Substitutions at the interface between a nanobody and a regulatory protein

The starting design is a nanobody (VHH) directed at a regulatory protein, whose sequence here may represent a single domain.

Target: MKLYVDTQSKQVQVTKDPEPKNDQNGNQRSEKNTGRLMWSTQVFVLDETGGEIITITTAGEKPGVTVGQLVAVEQLEAIPWATNGRNGVAFRAISLKPKAGNSAAK

Starting design: EVQLVESGGGLVQPGRSLTLSCAASGFTFSDYALGWYRQAPGKQRELVAAISSIPLYIADSVKGRFTISRDNAKNSIYLQMNSLRPEDTALYYCARLSDRNYGEETVWGQGTQVTVSS

Co-folded model of the target and the binder:
């Protein structure tokens, strides 16, 4: 069962330029069922409860976004993990795209 | 132990300025985004400003008046508050923002009171 996050009620802003998501050998990981290269993009997520940092994985072309941009996130999936008494959440999306709107410029 | 210590609050007249400071310890400061929240009596806590390596957010109600900044050498963030208004009266908190990927919850300071009154 996939868990999706509603991003329409949230502001999402890039905090670091997208980077290759690498394995332990420094090679960029690929998505197993498609072979598409994987990317990591750190973002700031703002809603009525406050602001958080998450890192979102996408597959395919490098996201065309840069630090400071507001972005639209297509189908943000939360993937909880737990291992050796530690836990966290992996985040995946189909795409990250620049969002026109009322950025910090106004 | 992660600690955030705010300072610089006080009682000021409308139209005056204050600078809030937050000194951080117990973590690798440059790895985290931080922010200022405020809570006025009878209201929910709200994010005022956030900063990573660059400023990320400033609330519409304070845009043009408040500026967040960061000094990694001093493990500190600041909130410059100009043209203060009575509605800016609140307890101001420094916060280290959560990182949900690794289960890191928001860390809160104790707060510093800002009161704007004629």
């Amino acid at each position: 069962m996939k868990l999706y996050v509603d991003t329409q009620s949230k502001q999402v802003q890039v905090t670091k330029d997208p980077e290759p998501k690498n394995d332990q050998n420094g090679n960029q990981r690929s998505e197993k069922n498609t072979g598409r290269l994987m990317w990591s993009t750190q973002v700031f997520v703002l809603d009525e409860t406050g602001g958080e940092i998450i890192t979102i994985t996408t597959a395919g072309e490098k996201p065309g976004v840069t630090v400071g941009q507001l972005v639209a996130v297509e189908q943000l999936e939360a993937i909880p993990w737990a291992t050796n008494g530690r836990n966290g959440v992996a985040f995946r999306a189909i795409s990250l795209k620049p969002k026109a709107g009322n950025s910090a410029a106004k | 132990e992660v600690q955030l210590v705010e300072s610089g609050g006080g009682l000021v007249q409308p139209g005056r300025s204050l600078t809030l400071s937050c000194a951080a310890s117990g973590f690798t400061f440059s790895d985290y985004a931080l922010g200022w929240y405020r809570q006025a009596p009878g209201k929910q806590r709200e994010l005022v400003a956030a900063i990573s390596s660059i400023p990320l957010y400033i609330a519409d109600s304070v845009k043009g008046r408040f500026t967040i900044s960061r000094d990694n050498a001093k493990n500190s963030i600041y909130l410059q508050m100009n043209s203060l208004r009575p509605e800016d009266t609140a307890l101001y908190y420094c916060a280290r923002l959560s990182d949900r990927n690794y289960g890191e919850e928001t860390v809160w300071g104790q707060g510093t009171q800002v009161t704007v009154s004629s």

Numbering is sequential along each chain, and residues belong to the binder unless marked as the target's. The nanobody sits mostly on beta strands. In CDR2, A50, L56 and Y57 surround target F44, while A33 of CDR1 rests on target I53. CDR3 makes backbone hydrogen bonds with target I53 and V89, and its R100 forms a salt bridge with target E52. All structures and binding outcomes here are computer predictions, not measurements.

1. If A33I is made, binding is likely to be far poorer. Isoleucine still meets target I53 and also reaches target T15, but hydrogen bonds from Y37 to target G51 and from S98 to target E52 disappear. The branched side chain may be nudging the binder out of position.

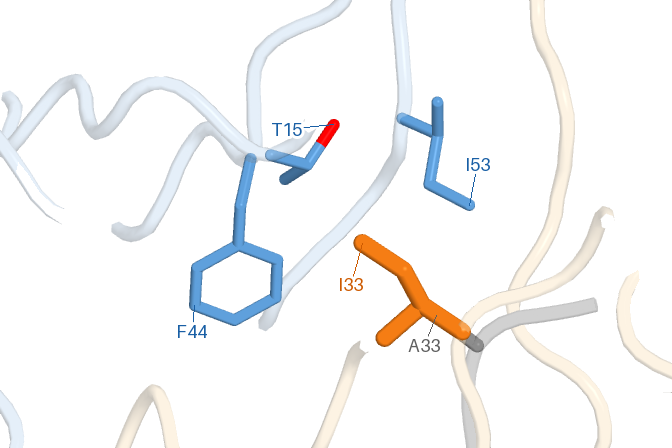
A33I near target T15, F44 and I53, with the old side chain gray, the new one orange and target residues blue. Throughout, dashed lines are the polar contacts of just the one model drawn; the text follows the consensus of the predictions, so the two can differ.

2. Modeling suggests that A50W costs the binder affinity. Tryptophan extends beyond target F44 to target T15 and I53, and new hydrogen bonds appear elsewhere. However, L56 and Y57 both lose target F44, so the large ring probably crowds out its neighbors.

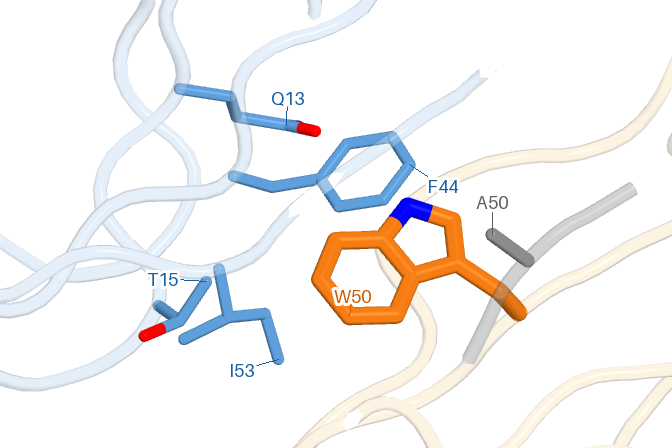
A50W beside target T15, F44 and I53.

3. Due to S52T+R100H, the predicted interaction is undermined. T52 gains packing against target T15, while histidine keeps a hydrogen bond to target E52 but not the salt bridge. Losing the positive charge is a plausible cause, though neither substitution is isolated.

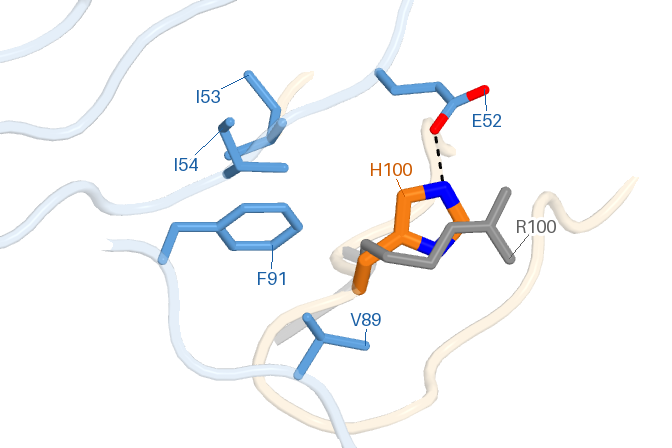
R100H among target E52, I54, V89 and F91.

4. Against the baseline (still the starting design), the R100N+Y102H variant is expected to bind more weakly. N100 gives up the salt bridge and the backbone bond with target I53. Position 102 only grazes the target with either ring, making position 100 the likelier cause.

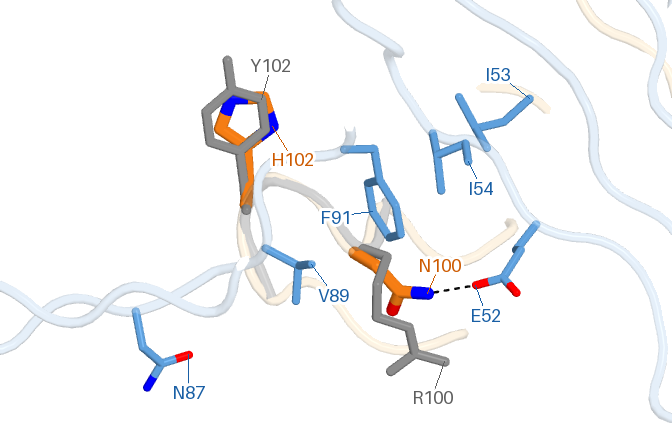
R100N+Y102H with target E52, I53, N87 and F91.

5. A50W+D99W makes predicted binding weaker. Where D99 only brushes target I53, W99 lies against it and hydrogen-bonds to target T55. But Y57 again loses target F44, and since A50W is unfavorable alone, the effect of D99W remains unclear.

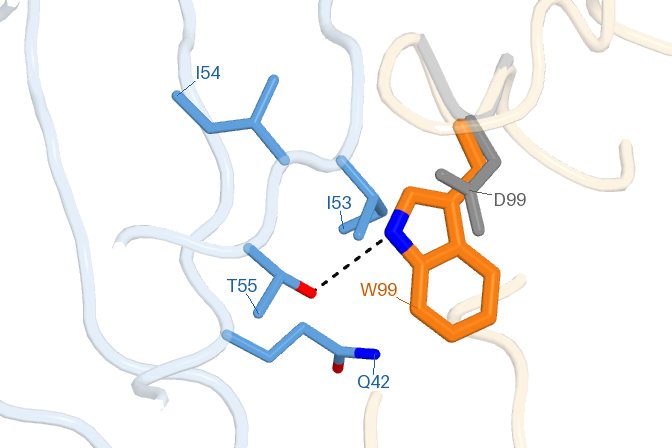
D99W next to target I53 and T55.

6. With S52Y+L56S, binding is likely to be much poorer. Y52 contacts target T15 and K16, hydrogen-bonding to the lysine, while S56 keeps target F44 but loses target T15. The new contacts may not compensate for removing a hydrophobic leucine from beside an aromatic ring.

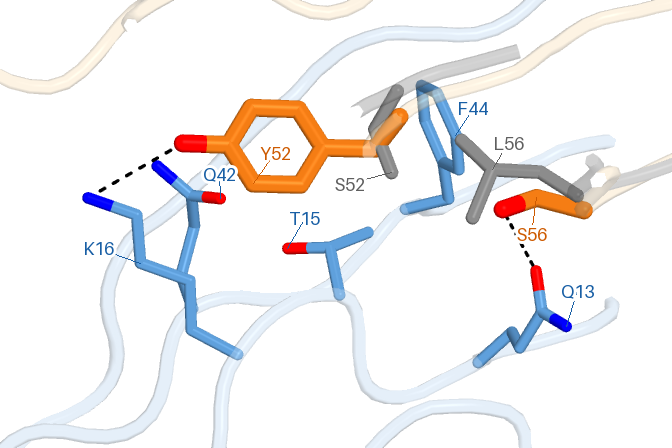
S52Y+L56S near target T15, K16 and F44.

7. Modeling suggests that with N101S the binder gains affinity. Serine keeps the hydrogen bond to the backbone of target T55, but drops asparagine's contacts with target V89 and F91. Meanwhile S52 settles against target T15 and D99 against target I53, so the smaller residue may allow a closer fit. This design becomes the baseline.

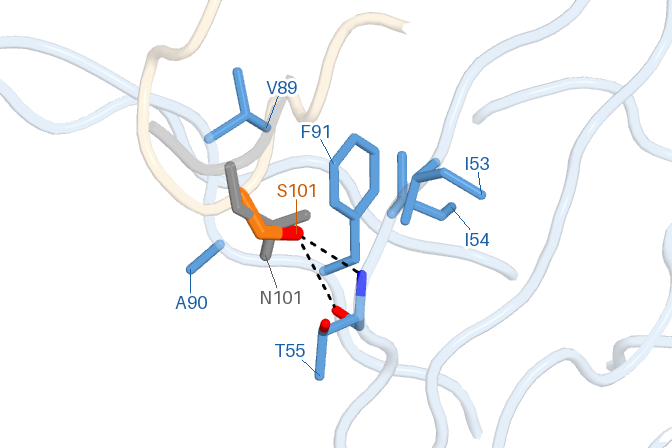
N101S beside target T55, V89 and F91.

8. Through I54V+S98R, the modeled interaction is reinforced. V54 largely withdraws from target V67, and R98 keeps the backbone bond with target I53. The gains lie elsewhere: S52 and S101 bond to the backbone of target T15 and V89, respectively, and L97 reaches target I53, although Y37 loses its bond to target G51. Neither substitution can be credited alone, and both carry forward.

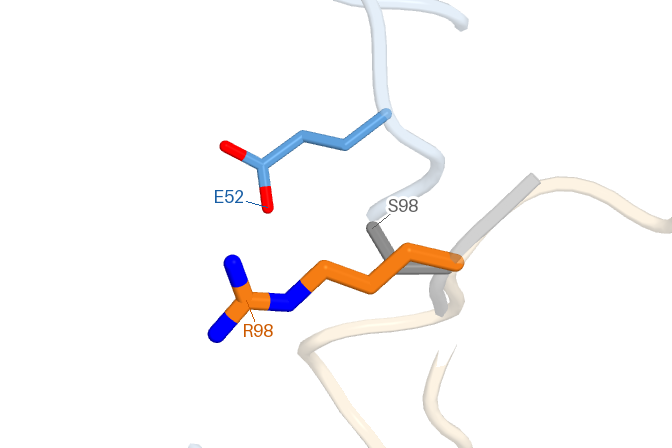
S98R alongside target E52.

9. The I58Y variant and the baseline are predicted to bind about equally. Isoleucine only skims target K106, whereas tyrosine rests on target A105 and K106. Extra contact at the chain's end apparently adds little, and I58 stays.

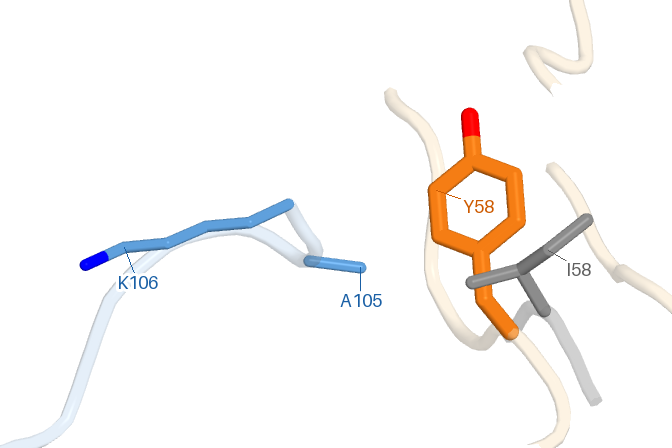
I58Y with target A105 and K106.

10. R100Y makes computed binding far weaker. Tyrosine still touches target E52 and V89, but the salt bridge, the backbone bond with target V89 and the contact with target F91 are gone. A rigid, neutral ring seems a poor replacement for arginine's charge and flexible reach.

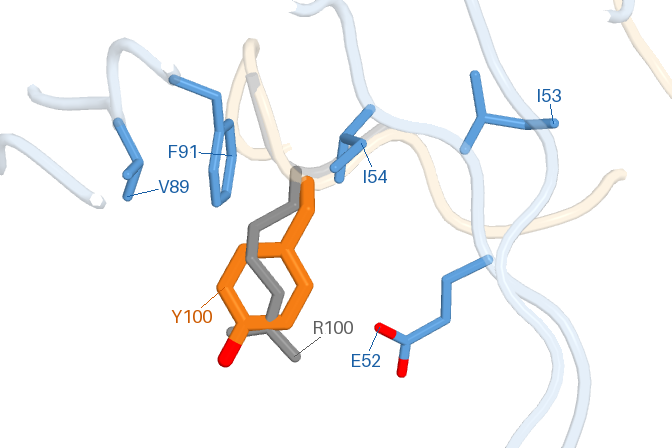
R100Y among target E52, V89 and F91.

11. If I58W+S101N is introduced, poorer binding is expected. W58 finds no stable contact. Asparagine touches more of the target than serine does, but L97 and D99 lose target I53, and R100 loses its backbone bond with target V89. This fits the preference for serine in design 7.

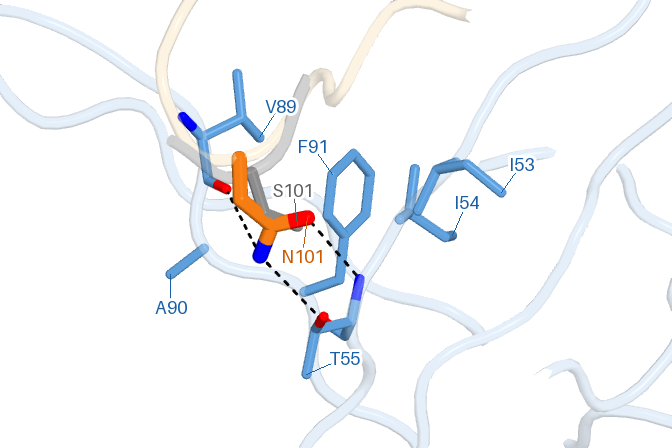
S101N near target I54, T55, V89 and F91.

12. Modeling points to a large loss of affinity with P55R+R98W. In the baseline, P55 lightly touches target Q13 and A105, and R98 pairs with the backbone of target I53. The variant cannot be placed reliably on the target, so contacts offer no explanation.

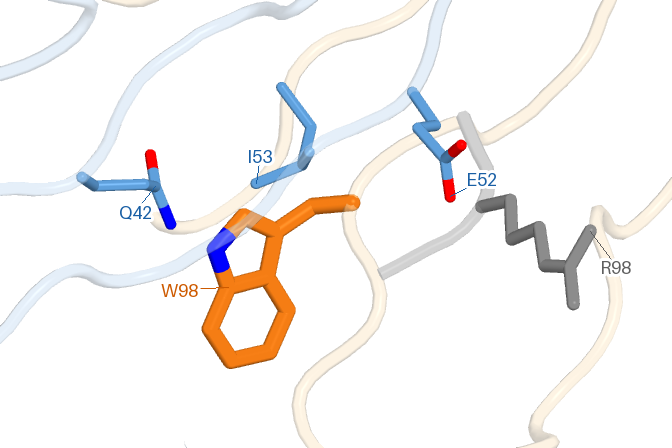
R98W overlaid on the baseline's pose, near target Q42, E52 and I53.

13. Due to S101G, the predicted interaction is severely undermined. The hydrogen bonds to target T55 and V89 vanish, and S52, L97 and R100 each lose a contact too. Glycine has no hydroxyl to offer and probably loosens the loop.

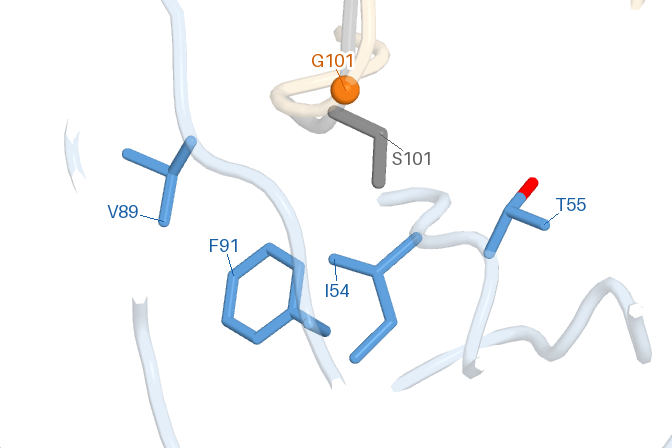
S101G beside target T55 and V89.

14. Compared with the baseline, I58W+S101W is expected to bind far more weakly. W58 meets target A105, while W101 lies against target T55 and A90 without either of serine's hydrogen bonds. Design 11 shares I58W and suffers less, which suggests that position 101 accommodates bulk poorly.

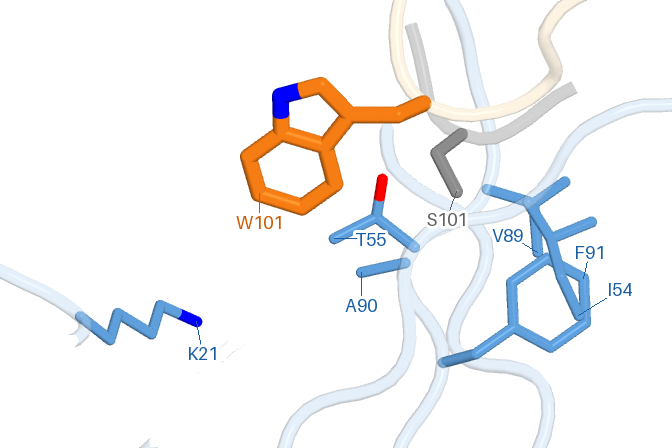
S101W with target T55, V89 and A90.

15. I58L makes predicted binding essentially no different. Leucine trades a glancing contact with target K106 for a backbone bond with target A104 and packing against target A105. Again the target's tail seems to offer little, and the baseline stands.

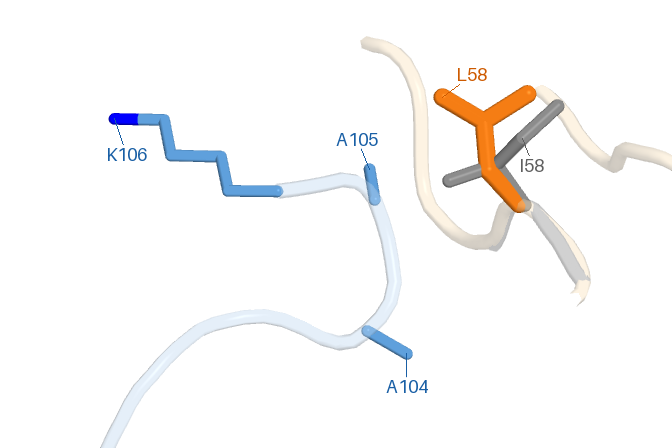
I58L next to target A104, A105 and K106.

16. If L56Y+L97A is made, binding is likely to be far poorer. Y56 keeps target T15 and F44, but A97 loses target F44 and scarcely reaches target I53. A50 also comes off target F44. Thinner hydrophobic packing is a reasonable explanation, though either substitution could contribute.

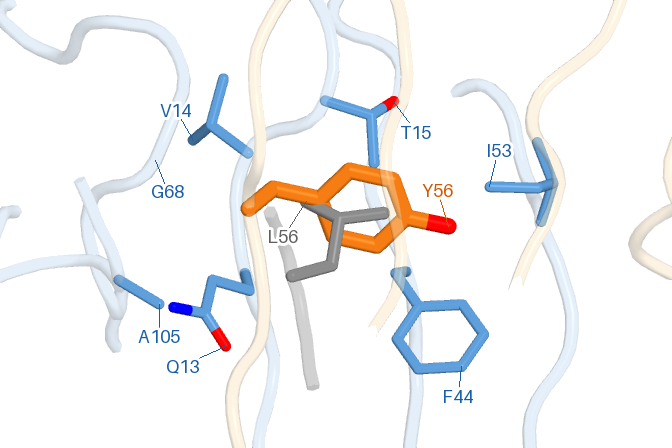
L56Y near target Q13, T15 and F44.

17. Modeling indicates that R98P+Y102T raises affinity. Proline keeps the backbone bond with target I53 and adds packing against target E52, while S101 gains contact with target I54. T102, like the tyrosine, stays peripheral. Proline may steady the loop, but its share cannot be separated. Both substitutions enter the baseline.

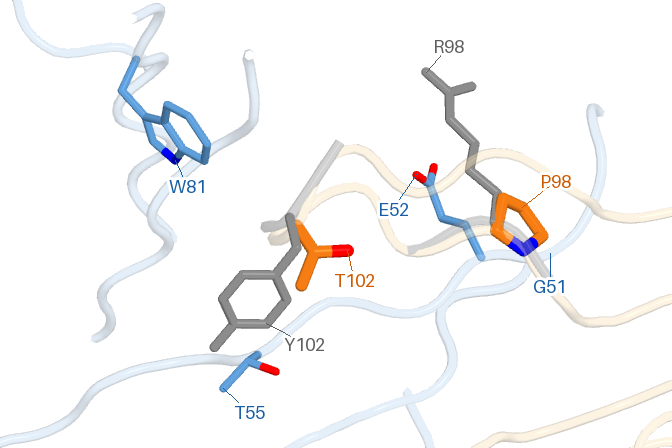
R98P+Y102T with target G51, E52, T55 and W81.

18. With R100Y on this baseline, the computed interaction is again badly undermined. The ring touches target F91 this time, yet the salt bridge is lost, and positions 100 and 101 both lose their backbone bonds with target V89.

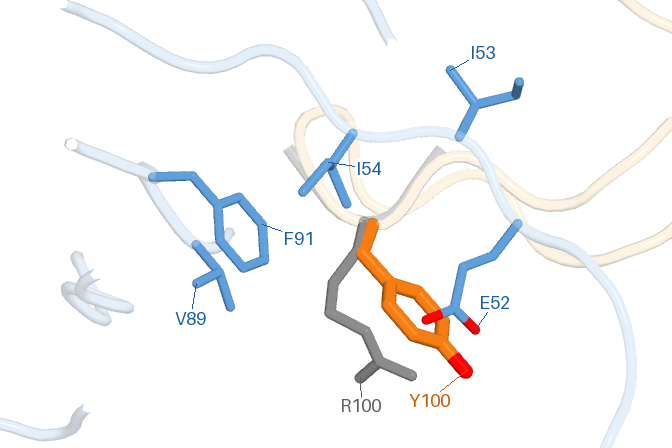
R100Y beside target E52, I53, V89 and F91.

The best overall is design 17, which differs from the start by I54V+S98P+N101S+Y102T. It is predicted to bind far better than the start, with a confidently modeled interface.

Final design: EVQLVESGGGLVQPGRSLTLSCAASGFTFSDYALGWYRQAPGKQRELVAAISSVPLYIADSVKGRFTISRDNAKNSIYLQMNSLRPEDTALYYCARLPDRSTGEETVWGQGTQVTVSS

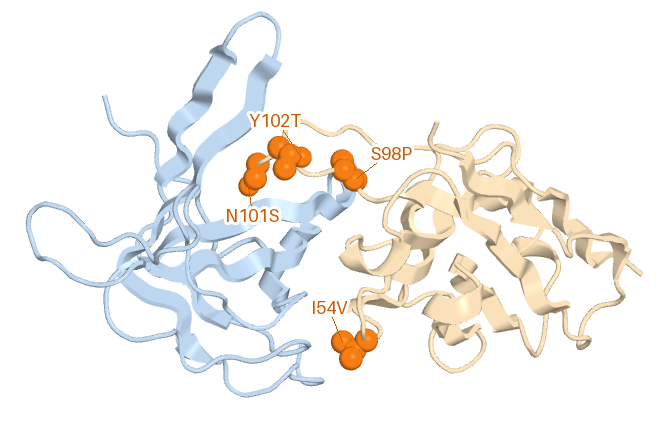
The final complex, with the target pale blue, the binder pale orange and side chains that differ from the start as orange spheres.

For this target, the predictions favor a CDR3 whose backbone pairs with the strands at target I53 and V89. They favor arginine at 100, bridging to target E52, and a small polar serine at 101, bonding to the backbone of target T55. Around target F44 and I53, they favor hydrophobic cover from L56, Y57 and L97, with small alanines at 33 and 50. V54, P98 and T102 belong to the best design, but are supported only by paired substitutions.

The changes to avoid, by these predictions, are bulk at 33 or 50, neutral replacements at 100, glycine or a large ring at 101, and probably shortening the leucines at 56 and 97. Extra contacts are no guarantee of better predicted binding: those from tyrosine or leucine at 58 change little, and those from a larger side chain near target F44 can come at the expense of its neighbors.